Substitutions in a minibinder against a Hyphomicrobium GFA family protein

The target was a GFA family protein from Hyphomicrobium: MIVTHDISGHCLCGAITYKAKAPTHDVSVCHCSMCRRWTGGPLMYIDVEGAPTFTGHDDIGVYRSSPTGERGFCKRCGSILFWKVAGEERYTFTAGSLDAPTGLTLAKEIFIEDKPTFYDFANPTQKLYGADAMAVYTGTGDEPK

The starting binder was: DMLIEMYEAIFEAIRQVMAVLLAKNRKLRRRLEELRERGSPEDAAEIAALERELKELLPIMMGYVQMFILVQVALKKEKRRDARRRAGLQ

Computed backbone of the complex, before any changes:
Amino acid sequence: MIVTHDISGHCLCGAITYKAKAPTHDVSVCHCSMCRRWTGGPLMYIDVEGAPTFTGHDDIGVYRSSPTGERGFCKRCGSILFWKVAGEERYTFTAGSLDAPTGLTLAKEIFIEDKPTFYDFANPTQKLYGADAMAVYTGTGDEPK
Amino acid sequence: DMLIEMYEAIFEAIRQVMAVLLAKNRKLRRRLEELRERGSPEDAAEIAALERELKELLPIMMGYVQMFILVQVALKKEKRRDARRRAGLQ
């Protein structure tokens, strides 16, 4: 049984809001080139369990960035809101879109080999190469799922 | 259900390939780290070759992850369809 807590967020203009349940208070960072190009920096995100609820559905834009991934944004203001698995209710939300960013821990950085040298986070984080992050995702790595 | 069995076999095959690719990736990374710590100019060609191998390996591994996700989605849909048929639901 996974204990979750409620989160909520909105785009810059407020046209889109969301509510979801998160299994942890952890923020993860993806340094891969796609995430950096999409967001203008590394993607900071929080995982959620189950289907979120949204308001402002007509303003949600979606870009299918791969066969398995869709990237959500506000069509009115451009705010970057989520990544999801295409065809499933499996989301991550951008940490910057959260209404209340308190009580969060910057815990993990993935694709650490793709991080440009001009920045570092001072936080103690678990640092994963892309291959290790992918192996965890498929259940083939050394880390527990 | 034959489709469920097929999808589960594909999962196992993907996991087996990923385990091999991950082992290769980690071996290459360990060798690269050793050479970089040593810092000898004589190792420049081997470092470049290892970097190229790692760069080439990553998109192959990503392709398998994408297949894994697509099969996972398809399997979930088939299990829901099969459960409805067994229960007499639509």

All structures and binding effects described here are computed predictions, not measurements.

The first candidate combined the binder substitutions N25V and V73H and was predicted to bind worse than the start, which remained the reference for comparison. Originally, N25 on the binder's first helix touched target A131, and V73 on its second helix touched target E88. The candidate could not be placed reliably on the target, leaving its contacts and the cause of the loss unknown.

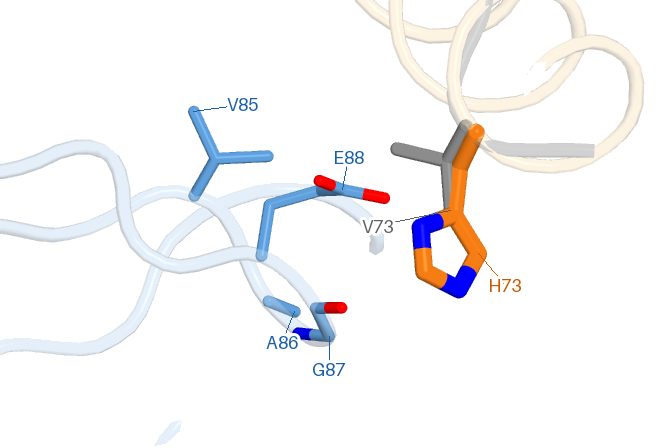
V73H is overlaid on the starting pose near target V85, A86 and E88, with the old side chain gray, the new one orange and target residues blue. In every panel, a dashed line is a polar contact in that particular model; the description keeps to bonds found in a majority of the models.

R26A with R80E was disfavored by the calculation. Binder R26 had formed a salt bridge with target D132, whereas R80 had no lasting partner. Losing that charge pair is a plausible cause, but the substitutions came together and the resulting pose was uncertain.

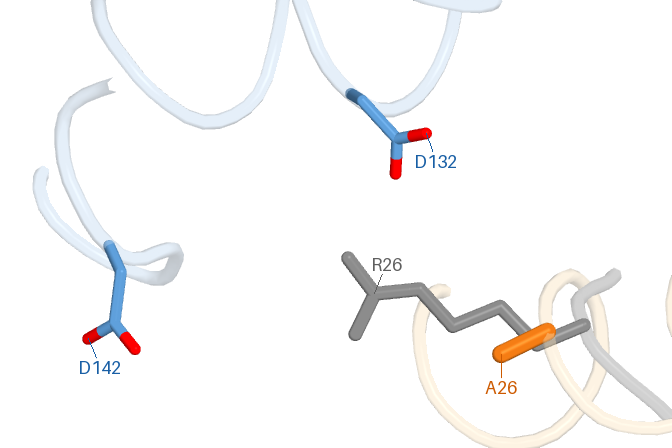
R26A is shown with target D132 and D142.

Q66H improved predicted binding and became the reference. On the second helix, glutamine had rested against target loop residue T68; histidine hydrogen-bonded to it and also reached P67. Elsewhere, binder R15 gained a hydrogen bond to the target's T138 backbone, while binder I69 lost touch with target Y137. The polar ring may fit this loop well, though no single contact was shown to be responsible.

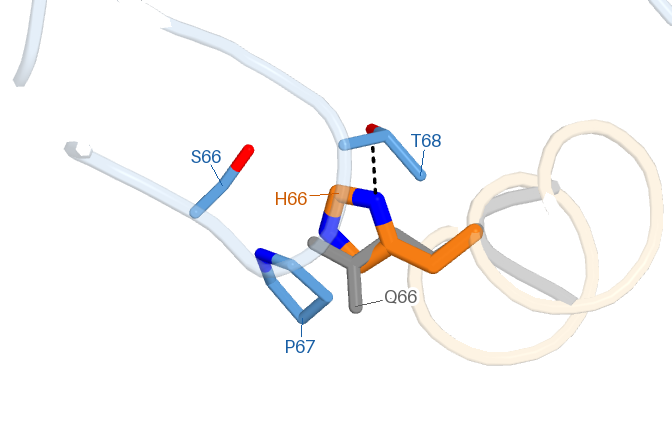
Q66H is shown with target S66, P67 and T68.

Pairing M18T with the reversal H66Q reduced predicted binding. Methionine had reached target T138 and T140, but the shorter threonine found no stable contact. Glutamine still touched target P67 and T68, without the hydrogen bond. The binder also shifted, and its R29 lost a salt bridge to target D132, so the cost could not be traced to one position.

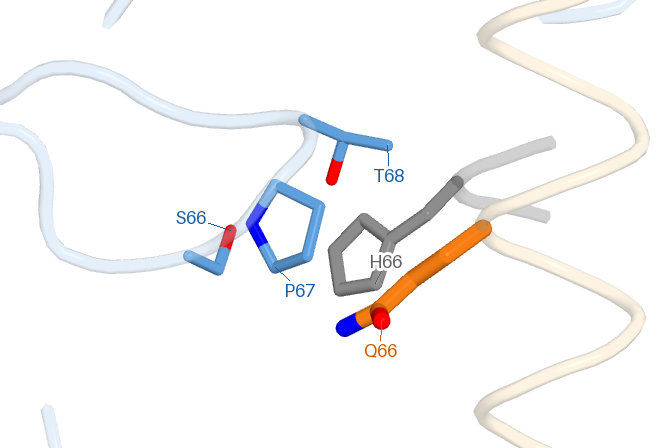
H66Q is shown with target S66, P67 and T68.

V65I left predicted binding essentially unchanged and was not kept. The larger isoleucine retained valine's contact with target M134 and added A131 on the same target helix. The pose shifted, however, and contacts gained and lost along the binder's first helix may have balanced out.

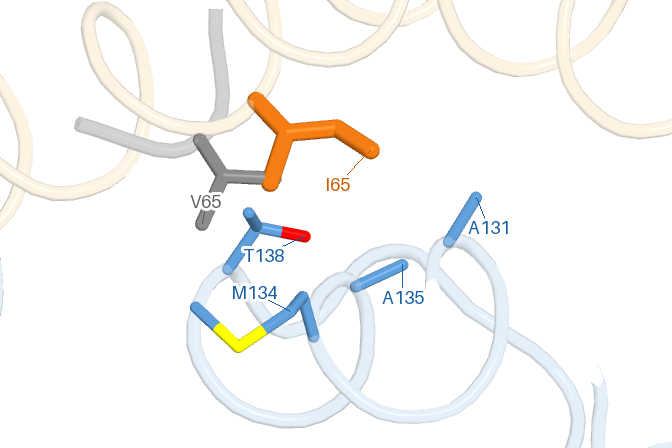
V65I is shown with target A131, M134, A135 and T138.

The candidate carrying M18Y and R29Y was predicted to bind far better and became the reference. Binder Y18 kept methionine's contacts with target T138 and T140, added A135, and hydrogen-bonded to the A131 backbone. Further along the first helix, Y29 lay against target Y129 as arginine had, giving up the salt bridge to target D132. Tyrosine offers a broad ring tipped with a hydroxyl, which may suit both sites, but this comparison could not divide the credit.

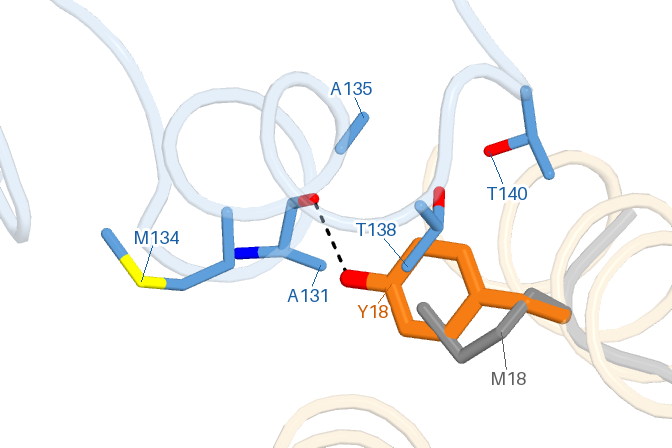
M18Y is shown with target A131, A135, T138 and T140.

F68A had a positive predicted effect and was carried into the reference. On the second helix, phenylalanine had touched target Y137 and T138, while alanine touched only T138. Meanwhile, binder F11 gained contact with target T138, and binder R15 with target G139. Removing the bulky ring may have let the first helix settle against the target.

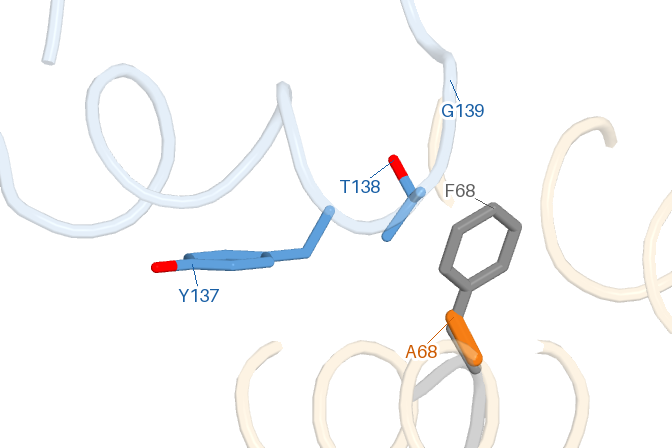
F68A is shown with target Y137, T138 and G139.

The reversal Y29R was predicted to bind worse. Arginine still touched target Y129 and restored the salt bridge to target D132, with no other contacts changing. Tyrosine was therefore preferred here in its own right, perhaps because ring packing was worth more than a charge pair competing with water.

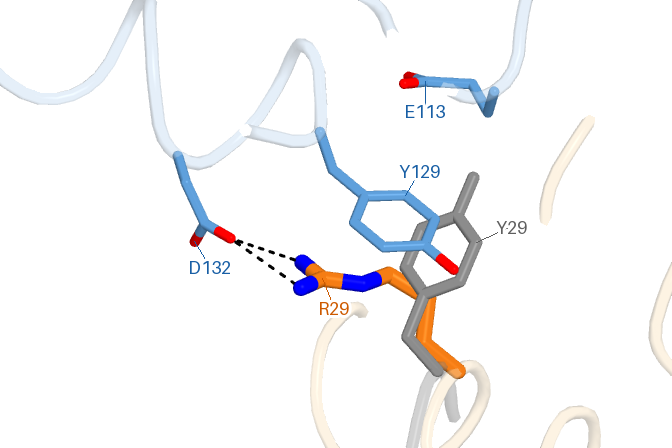
Y29R is shown with target E113, Y129 and D132.

A19Q together with L22Y was disfavored. Glutamine met target T140 more fully than alanine had. Tyrosine kept leucine's contacts with target A131 and D132, reached T140 and G141, and hydrogen-bonded to D132. However, binder R26 lost its salt bridge to that aspartate, and binder R15 and M62 lost target G139 and F111, respectively. The added bulk may have displaced more useful interactions.

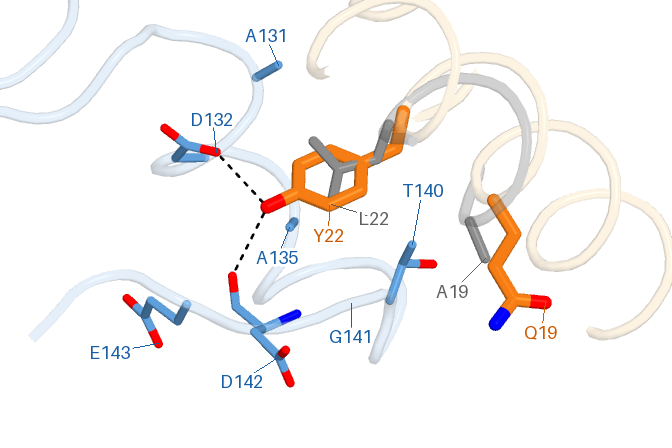
L22Y and A19Q are shown with target A131, D132, T140 and G141.

A19R was about neutral in the calculation, so the reference stood. Where alanine had only grazed target T140, arginine formed a salt bridge with target E143, and binder R26 also reached target K145. These partners lie near the target's chain end, where flexibility might limit their value.

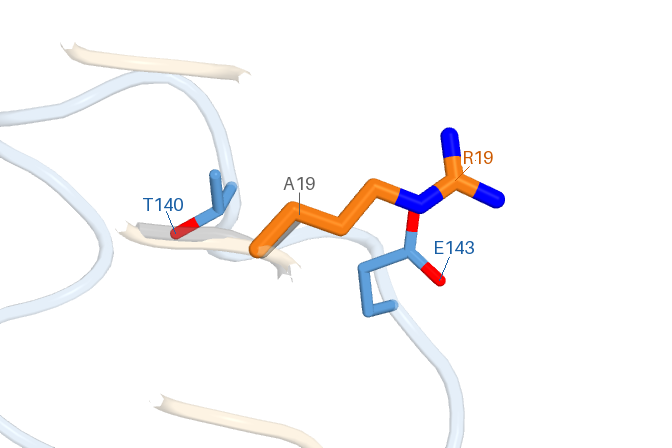
A19R is shown with target T140 and E143.

With I69V, predicted binding was essentially unchanged, and isoleucine stayed. Both side chains lay against target T68 and Y137, suggesting that the smaller branched residue was enough to cover this spot.

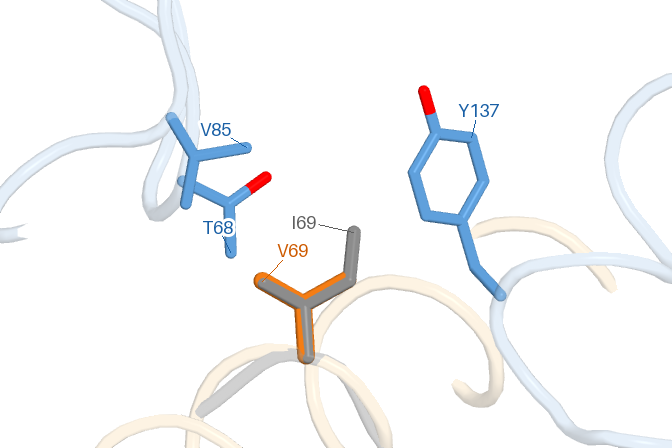
I69V is shown with target T68, V85 and Y137.

Combining Y29R with V73A had a negative predicted effect. Arginine again touched target Y129 and paired with D132, alanine nearly lost valine's contact with target E88, and binder M62 parted from target F111. Since Y29R was disfavored alone, any separate cost of V73A remained unclear.

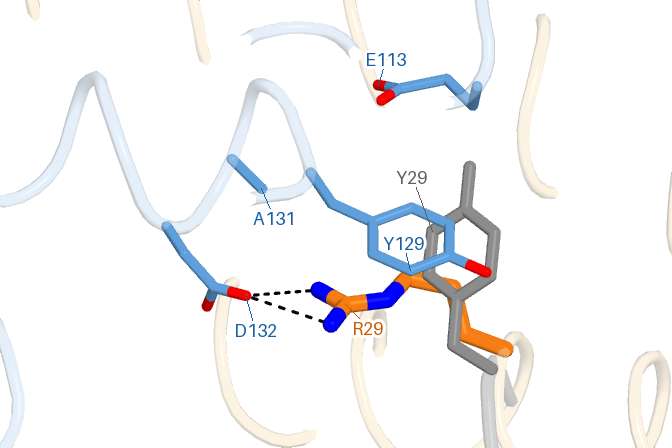
Y29R is shown with target E113, Y129, A131 and D132.

N25L was predicted to bind far worse. Asparagine had only brushed target A131, and leucine sat more firmly against it, so the contacts did not explain the large loss. Valine here had also appeared in a disfavored candidate, which suggests that this first-helix position may need a small polar side chain.

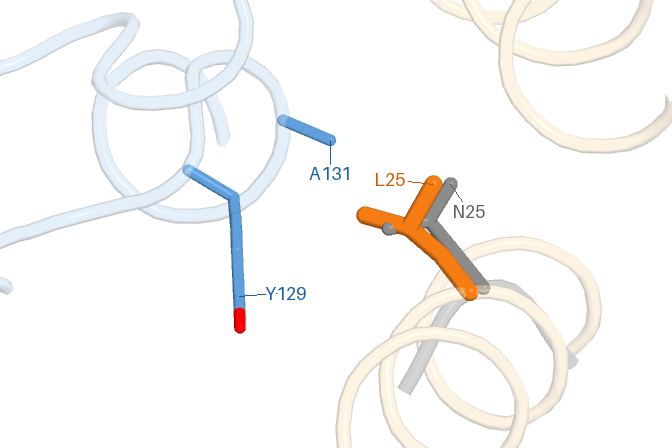
N25L is shown with target Y129 and A131.

R15K with Y64F made no appreciable difference to predicted binding, and neither was adopted. Lysine preserved arginine's positive charge and its contacts with target G139 and T140. Phenylalanine, like tyrosine, only skimmed target T138, so the missing hydroxyl probably had little role at the interface.

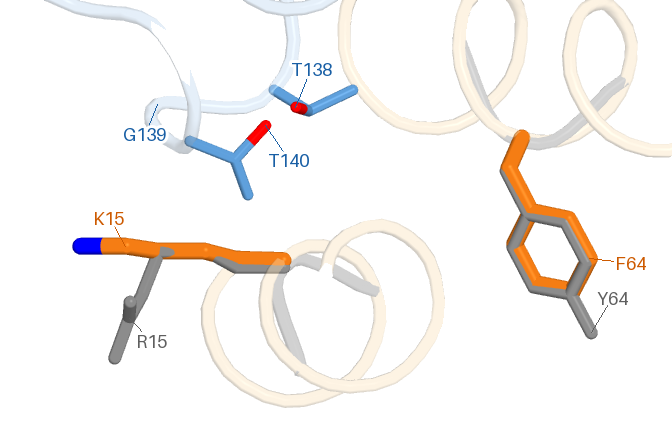
R15K and Y64F are shown with target T138, G139 and T140.

L58A with I69Y sharply reduced predicted binding. Alanine gave up leucine's faint contacts with target F111, E113 and A131. Tyrosine kept target T68 but left Y137 for P67, V85 and A86, hydrogen-bonding to the A86 backbone. Although binder Y29 gained target E113, binder V65 lost target M134, and target T68 lost its hydrogen bond with binder H66 and its contact with binder L70. The large ring may have unseated the second helix, but L58A could also have contributed.

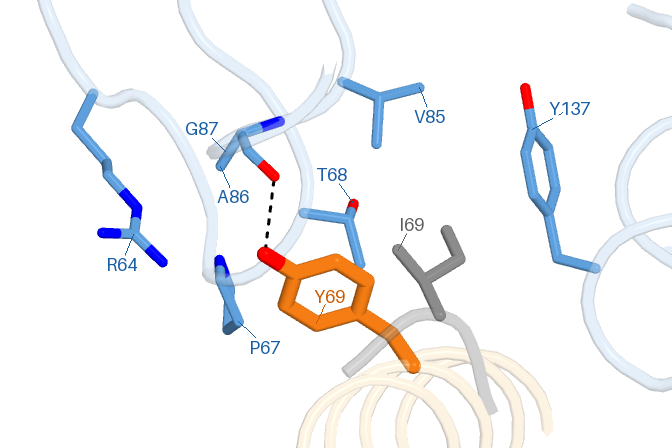
I69Y is shown with target P67, T68, V85, A86 and Y137.

M62L was neither favored nor disfavored by the calculation, and methionine was retained. Leucine kept the contact with target M134 but not F111, suggesting that reaching F111 mattered little while a hydrophobic side chain still covered M134.

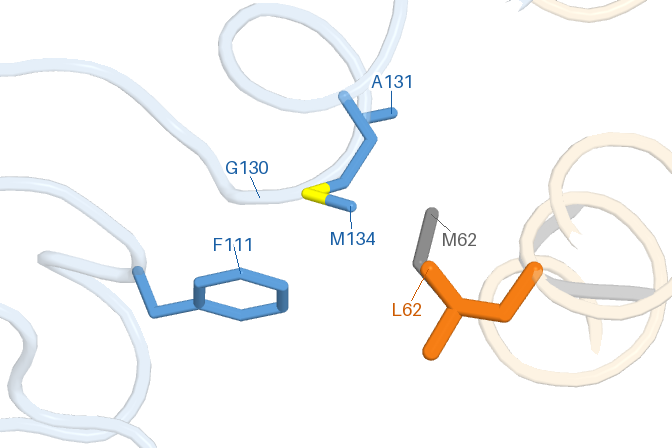
M62L is shown with target F111, A131 and M134.

H66E was predicted to bind about as well as the reference and did not replace it. Glutamate touched target P67 and T68 without histidine's hydrogen bond. That bond therefore seemed dispensable here, and is a doubtful explanation for histidine's earlier advantage over glutamine.

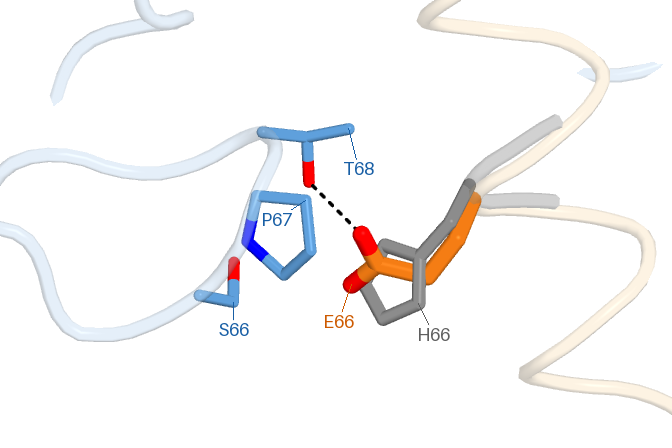
H66E is shown with target S66, P67 and T68.

The best design overall carried M18Y, R29Y, Q66H and F68A, had a confidently modelled interface, and was predicted to bind far better than the start: DMLIEMYEAIFEAIRQVYAVLLAKNRKLYRRLEELRERGSPEDAAEIAALERELKELLPIMMGYVHMAILVQVALKKEKRRDARRRAGLQ

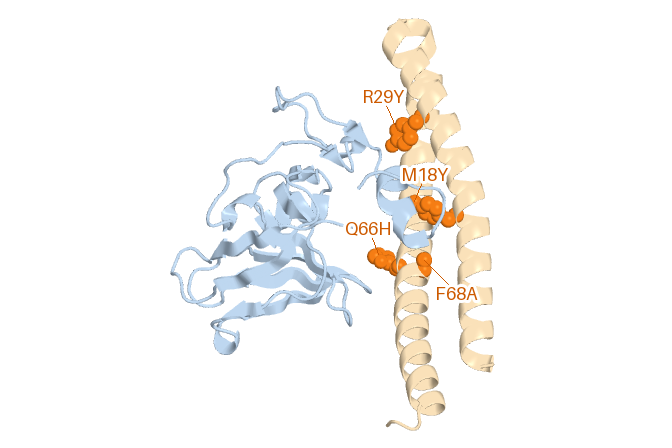
The whole final complex is shown with the target pale blue, the binder pale orange and side chains that differ from the start as orange spheres.

The predictions favored a binder whose two helices covered the target from Y129 to T140. On the first helix, they favored tyrosine at 29 against target Y129, even over a salt-bridging arginine. Tyrosine at 18, spanning target A131 to T140, shared in the largest predicted gain but was never tested alone. Between them, the best design kept L22 against target A131 and D132, R26 paired with that aspartate, and a small polar asparagine at 25.

On the second helix, the favored design set hydrophobic M61, M62, V65 and I69 along target A131, M134 and Y137, with binder L70 and V73 meeting target T68 and E88. The calculation preferred alanine to phenylalanine at binder position 68, and histidine to glutamine at 66 beside target P67 and T68, where glutamate did about as well as histidine. Conservative substitutions at binder positions 15, 62, 64, 65 and 69 were tolerated without predicted gain.

The predictions argued most strongly against leucine at binder position 25 and against L58A with I69Y. They also disfavored combinations that removed R26, shortened residue 18 or enlarged residues 19 and 22 together. A new hydrogen bond or salt bridge was no assurance of better predicted binding, especially when existing contacts were lost alongside it.